# Side-chain swaps in a minibinder against lasso peptide biosynthesis B2 protein

The target is the lasso peptide biosynthesis B2 protein from Isoptericola.

Target sequence: MSGADVARRAARRLGRVPVALGAAGRVLAAEALLRTTRLPTMARLMGTPLASRDDAASAVAGPLDLSDAEARRMRAVGRVLRLSPFGSTCLRRALCAGHALRRRGPRLVVGVAKRDGVVSAHAWLVVDGVNLDPDGSVEFLPLSLGEGSVTA

Starting binder sequence: DDDDDAEEAALRRERRKLEEVFRELEARLDAGGGLGEESSREVRAFLRDVLELYLRAADLAEASGRGSAVFDKADALFERAYARFPEEFLRMLQ

Predicted starting complex, target first:
Amino acid sequence: MSGADVARRAARRLGRVPVALGAAGRVLAAEALLRTTRLPTMARLMGTPLASRDDAASAVAGPLDLSDAEARRMRAVGRVLRLSPFGSTCLRRALCAGHALRRRGPRLVVGVAKRDGVVSAHAWLVVDGVNLDPDGSVEFLPLSLGEGSVTA
Amino acid sequence: DDDDDAEEAALRRERRKLEEVFRELEARLDAGGGLGEESSREVRAFLRDVLELYLRAADLAEASGRGSAVFDKADALFERAYARFPEEFLRMLQ
Repeated sequence: MSGADVARRAARRLGRVPVALGAAGRVLAAEALLRTTRLPTMARLMGTPLASRDDAASAVAGPLDLSDAEARRMRAVGRVLRLSPFGSTCLRRALCAGHALRRRGPRLVVGVAKRDGVVSAHAWLVVDGVNLDPDGSVEFLPLSLGEGSVTA
Repeated sequence: DDDDDAEEAALRRERRKLEEVFRELEARLDAGGGLGEESSREVRAFLRDVLELYLRAADLAEASGRGSAVFDKADALFERAYARFPEEFLRMLQ
């Protein structure tokens, strides 16, 4: 193995370290917020505030064009969450991905569906009017998670 | 039609039942302190029932154009329930 080959391998590995550290930081930040704050606050602090019901309802399926840097950050988030002792849950994925894409103005959506007699909630992102949801097999109805209270 | 009327009546009755369950939970949990595992499970089951009401009311409103009042009330009930038990709802997302 030549010295040039070793140097090229070292450079590629050094290029991956900052992206992996960023992803680890996002995962730790999301976990800290999950334990200390409410959902509207944690979404805002991660740079992916909750979507309005209208924005959530009007979002469409489709591919979202990501830059190479954005795609690398998203893949790193996925890898770090899969290795994480906290788990790769939909909310953690959405919060971390939202922070990784925060310059795109992402919004966090929470929705509900019933499948095979089971009611479940799911969290995902809307970016540029497009649903960024890897599980597209179930149609989720968006929820309103506003801060208002209603006396009834 | 007759099926939509029956569904609307069922949804109104279920909402009233869930309002009673909510009042009972609030009274008991305020008086008894924090949530143990049994109480947490009970609250999550309640939240699932409210969400099911929400889904059924949305289906009725879409299918018939009636039931929007029941949907608005189900939506408001969920907002109140989430405001009171945010941690239990977060556990449903995890």

Every structure and every change in binding here is a prediction, not a measurement.

## L51K, F71Y, F78Y, L93E

Does the starting binder tolerate these swaps without loss of predicted affinity?

Result: No, predicted affinity falls sharply. Binder L51 originally rests on target V112, V119 and L143, binder F78 on target L143 and L145, and binder L93 on target L91, V110, A121 and H122. The candidate cannot be placed reliably. Burying charges at 51 and 93 is a plausible cause, though no swap is tested alone.

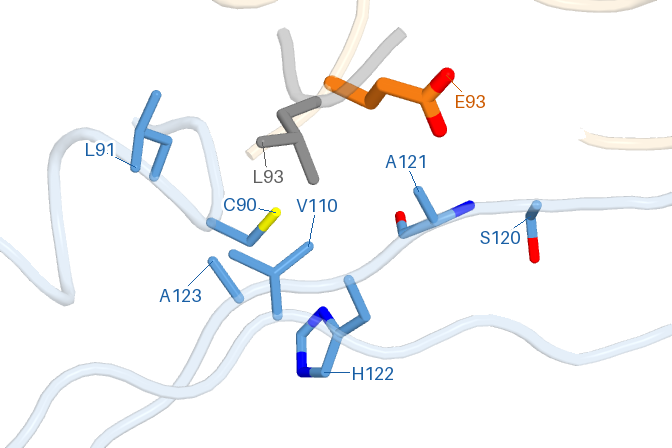
L93E near target L91, V110, A121 and H122, with the old side chain gray, the new one orange and target residues blue. In every panel, a dashed line is a polar contact in that particular model; the description keeps to bonds found in a majority of the models.

## A6D, R44E, D59E

Which bin fits this candidate: stronger binder, weaker binder or no change?

Result: No change is predicted, so the starting design stays. None of these positions keeps a lasting contact with the target before or after, which probably explains why acidic side chains are accepted.

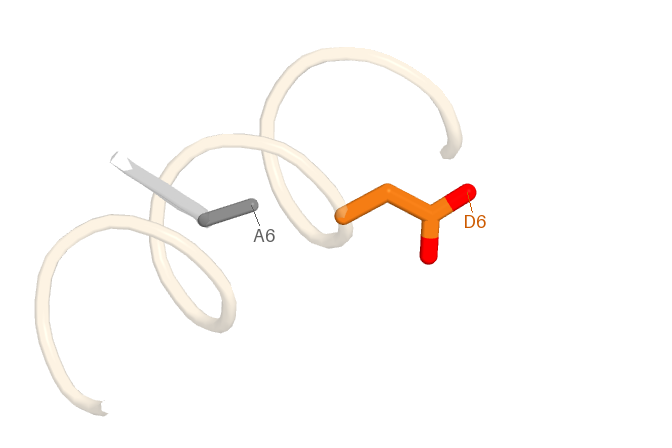
A6D, with no target residue near enough to draw.

## Y54V, D75I, R80W, Q94H

Which way does predicted affinity move with these swaps?

Result: Downward. Binder Y54 lies against target V112, L141 and L143 and hydrogen-bonds to the P142 backbone, whereas the smaller valine only grazes L141. D75I removes a salt bridge to target R53. Q94H trades contacts with target T89 and R92 for a backbone hydrogen bond to C90. The lost packing and charge pair may both contribute.

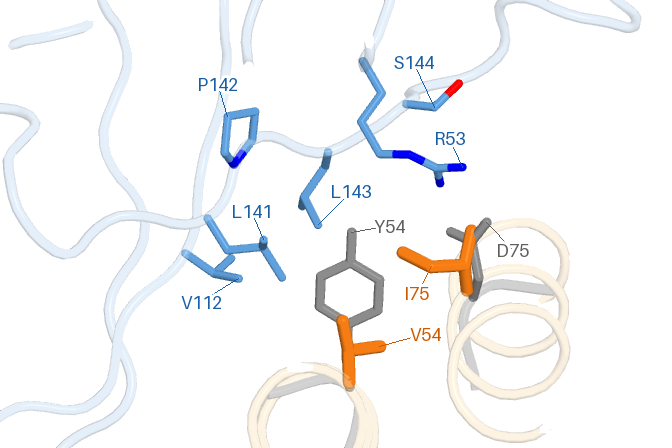
Y54V and D75I with target R53, V112, L141, P142 and L143.

## R80L, L90F, L93A

Is this candidate better, worse or tied with the best design so far?

Result: Far worse, by prediction. The binder sits differently. Its residue 90 leaves target L39 and, as phenylalanine, takes over the patch around target L91, V110 and A121, while binder A93 only brushes target V118 to S120. Alanine may be too small to hold that patch.

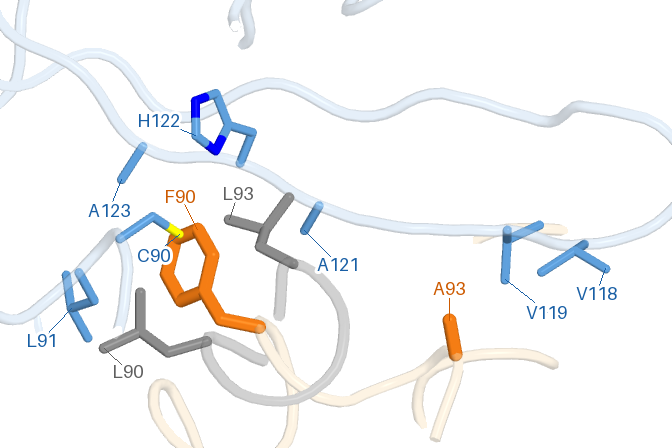
L90F and L93A with target L91, V119, A121 and H122.

## D1H, Y54F, L93I

Can the binder take these swaps and keep its predicted affinity?

Result: Yes, it is about unchanged, and the swaps are not kept. Binder F54 still covers target V112, L141 and L143 and adds R53, suggesting that the ring matters more than the lost hydrogen bond. Binder I93 holds much the same patch as leucine, exchanging target V110 for A123. Binder residue 1 stays off the interface.

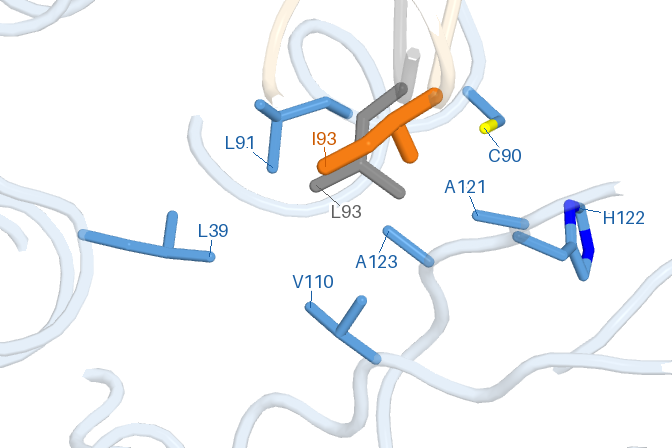
L93I with target L91, V110, A121, H122 and A123.

## L51I, Y54I, D75W, L93N

Do these swaps give a stronger binder, a weaker binder or no change?

Result: A much weaker binder is predicted. No dependable binding arrangement emerges, so new contacts are unknown. The binder gives up its ring at 54 and its acidic partner for target R53, and puts a polar amide at the formerly hydrophobic 93. The blame cannot be divided among the swaps.

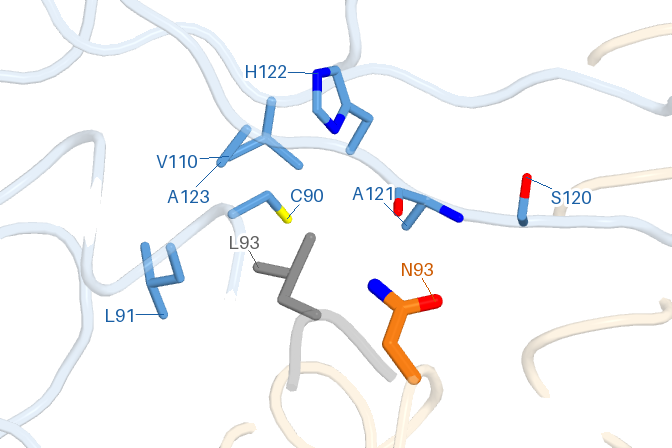
L93N with target L91, V110, A121 and H122.

## D75W, R80M, L93H

In which direction does this candidate move affinity?

Result: Steeply downward, as modelled. The binder shifts: its W75 lies on target S144 and L145 where aspartate paired with R53, and its H93 meets target S120 instead of the patch around L91. Losing both anchors may be what lets it move.

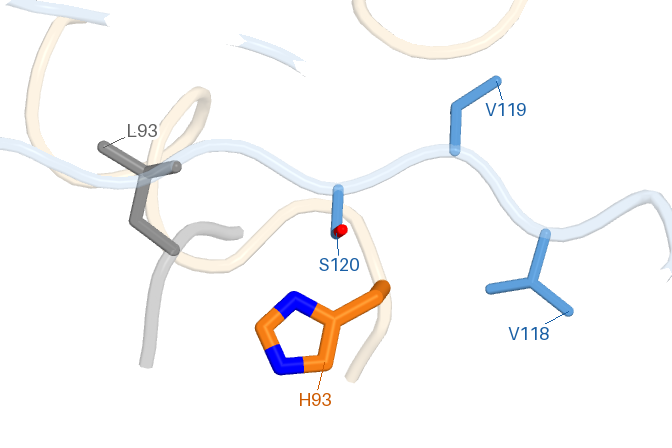
L93H with target V118, V119 and S120.

## L55F, E79H, R80M

Which tag suits this candidate: better, worse or tie?

Result: Worse, by a wide predicted margin. Binder F55 touches target V112, A113, K114 and L141 just as leucine does. Binder H79 hydrogen-bonds to the backbone of target S144 but no longer packs against that residue, and binder L51 loses target L143. A ring at 55 might crowd the interface, but these modest changes do not explain so large a drop.

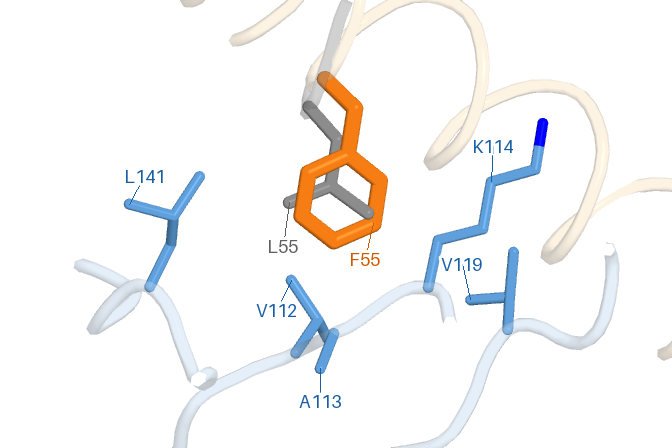
L55F with target V112, A113, K114 and L141.

## E52Q, E79D, P86V

Are these swaps tolerated without loss of affinity?

Result: No, a large loss is predicted. The candidate finds no convincing position on the target. Neutral glutamine cannot keep the salt bridge from binder E52 to target K114, the shorter aspartate at 79 may miss target S144, and valine replaces the proline resting on target R38. Any of these could matter.

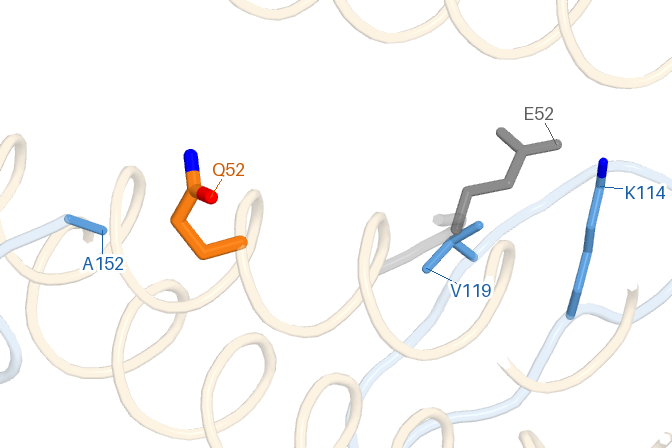
E52Q with target K114 and V119.

## R48S, L51R, Y82F

Where does this candidate belong: stronger binder, weaker binder or no change?

Result: A far weaker binder, as computed. It docks differently, with binder R51 keeping only target V119 and losing V112 and L143. Binder residue 82 moves from target L145 to L39, V110 and A121. As with L51K, a charge at 51 probably suits this nonpolar surface poorly.

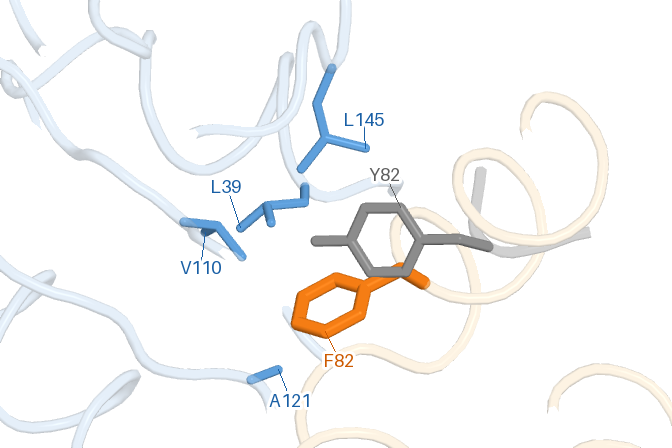
Y82F with target L39, V110, A121 and L145.

## L51M, L55Q, D75E, R80Y

Where do these swaps send affinity?

Result: Far downward, in the prediction. Binder Q55 only skims the surface around target V112, A113 and L141 that leucine covers, and binder M51 lacks the contact with target L143. Binder E75 preserves the salt bridge to target R53, so poorer hydrophobic packing seems the likelier cause.

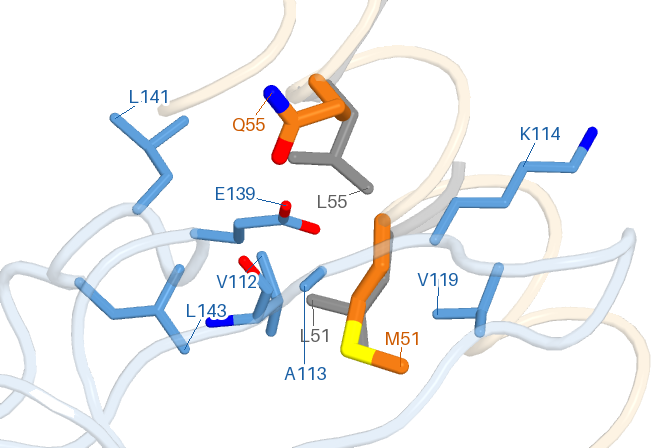
L55Q and L51M with target V112, A113, V119, L141 and L143.

## Y54D, R80Y, P86W

Does this candidate come out better, worse or level?

Result: Much worse in predicted binding. No trustworthy complex is obtained. Y54D puts a small charged group where a ring covers target V112, L141 and L143, which is probably costly. P86W adds bulk beside target R38 and may also contribute.

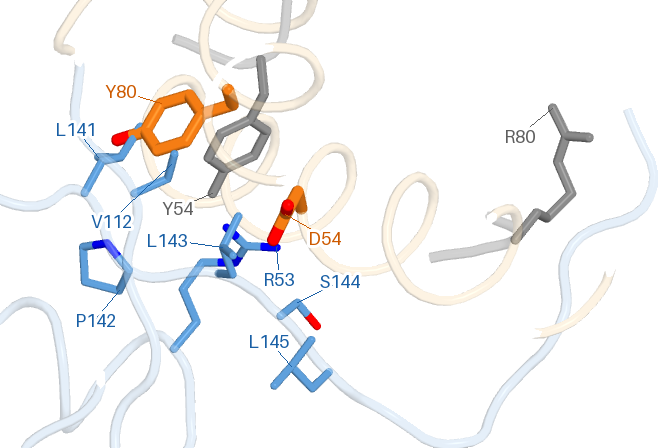
Y54D and R80Y with target R53, V112, L141 and L143.

## F71D, E79V, Y82I

Does affinity survive these swaps intact?

Result: No, computed affinity drops heavily. Binder F71 originally grazes target R53, binder E79 hydrogen-bonds to target S144, and binder Y82 leans on target L145. None of the replacements holds a contact. Binder Y54 also loses target V112, and binder F89 loses target V110 and A121, suggesting a wider loosening.

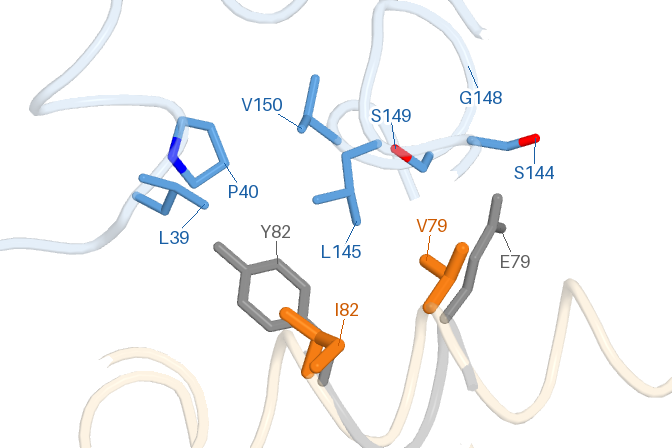
E79V and Y82I with target L39, P40, S144 and L145.

## D75E, E79R, F89S, L93M

Is the binder stronger, weaker or unchanged with these swaps?

Result: Weaker, as predicted. Binder F89 spans target V110, A121, L143 and L145, and the small, polar serine holds none of them. Binder M93 keeps only target L91 and V110. Binder E75 still pairs with target R53, and both it and binder R79 hydrogen-bond to the target's S144 backbone, apparently without making up for the lost packing.

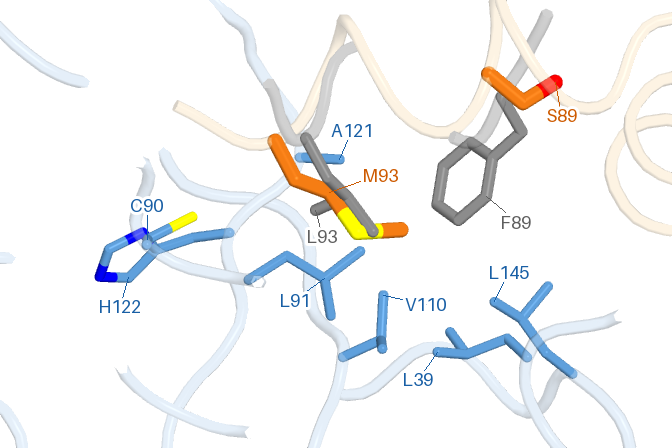
L93M and F89S with target L91, V110, A121 and L145.

## R48E, E62R, R91A

Which way does affinity go for this candidate?

Result: Upward, by prediction, and it becomes the best design so far, carrying all three swaps forward. Binder E48 settles against target V119, which arginine only brushes, and binder L93 adds target C90. Binder residues 62 and 91 remain off the interface. These small contact gains do not show which swap helps.

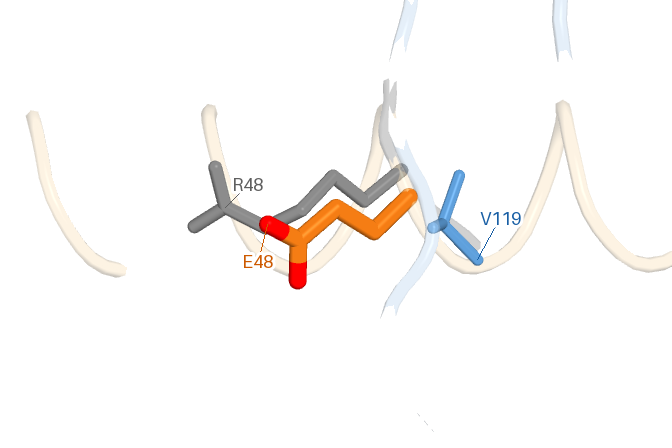
R48E with target V119.

## L51F, R62K, M92Q

Against the best design so far, is this candidate better, worse or a tie?

Result: Far worse, as modelled. Binder F51 keeps target V112 and V119 but loses L143, and binder F89 loses target A121. Binder residue 92 makes only glancing contact either way, and 62 makes no lasting one. The ring may be too bulky at 51, though the contacts hardly account for the size of the loss.

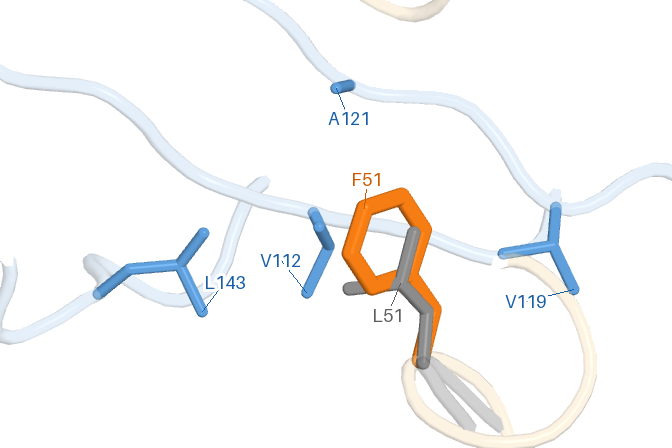
L51F with target V112, V119, A121 and L143.

## L51I, E79R, P86N, L93I

Does the binder tolerate these swaps without losing affinity?

Result: Yes, predicted affinity even improves, and all four enter the best design so far. Binder I93 trades target C90 for A123 while keeping L91, V110, A121 and H122. Binder I51 holds target V112 and V119 without L143, so that contact seems dispensable. Binder N86 stays on target R38, binder R79 grazes target S144, and binder F71 now rests on target R53.

No single swap can take the credit. L51I and E79R appear earlier in losing candidates and L93I in a tie, so a group's outcome is no verdict on each member.

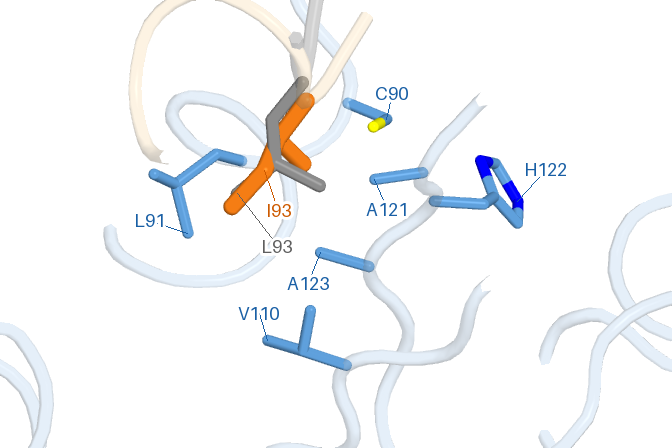
L93I with target L91, V110, A121, H122 and A123.

## E48I, F71W, I93L, Q94N

Which bin takes this candidate: stronger binder, weaker binder or no change?

Result: A weaker binder is predicted, and the swaps are dropped. Leucine at binder 93 loses target A123, and the larger binder W71 only skims target R53. Binder N94 hydrogen-bonds to target T89 and R92, replacing backbone bonds to C90 and A121. Binder I48 still meets target V119, so the cost may lie with the other swaps.

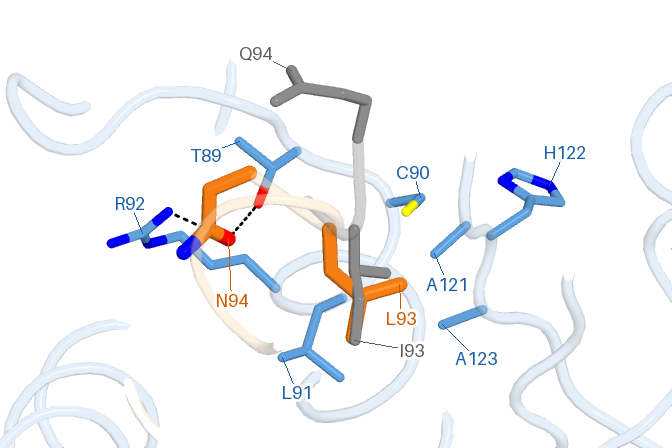
I93L and Q94N with target T89, C90, R92, A121 and A123.

## The resulting design

The best design overall carries R48E, L51I, E62R, E79R, P86N, R91A and L93I, and is predicted to bind better than the start.

Final binder sequence: DDDDDAEEAALRRERRKLEEVFRELEARLDAGGGLGEESSREVRAFLEDVIELYLRAADLARASGRGSAVFDKADALFRRAYARFNEEFLAMIQ

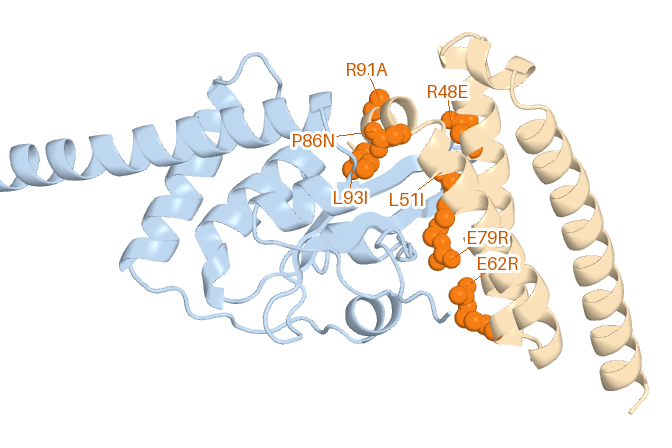
The final complex, with the target pale blue, the binder pale orange and side chains that differ from the start as orange spheres.

## What this target wants from a binder

The predictions favor hydrophobic cover for the target's strand residues V110, V112, V119 and A121 and its loop residues L141, L143 and L145. On the binder, that means leucine or isoleucine at 51 and 93, tyrosine or phenylalanine at 54, leucine at 55, and the aromatic F78, Y82 and F89. Around this core, they favor keeping acidic side chains at binder 52 and 75, opposite target K114 and R53. The best design also has binder E48 on target V119 and the backbone of binder Q94 bonded to target C90 and A121.

The predictions disfavor candidates with a charge at binder 51, 54 or 93, a polar side chain at 55, 89 or 93, alanine at 93, or no ring at 54. Phenylalanine at 51 or 55 and methionine at 51 or 93 also appear only in losing candidates, so shape seems to count alongside hydrophobicity. Because the swaps always come in groups, each of these preferences is an inference.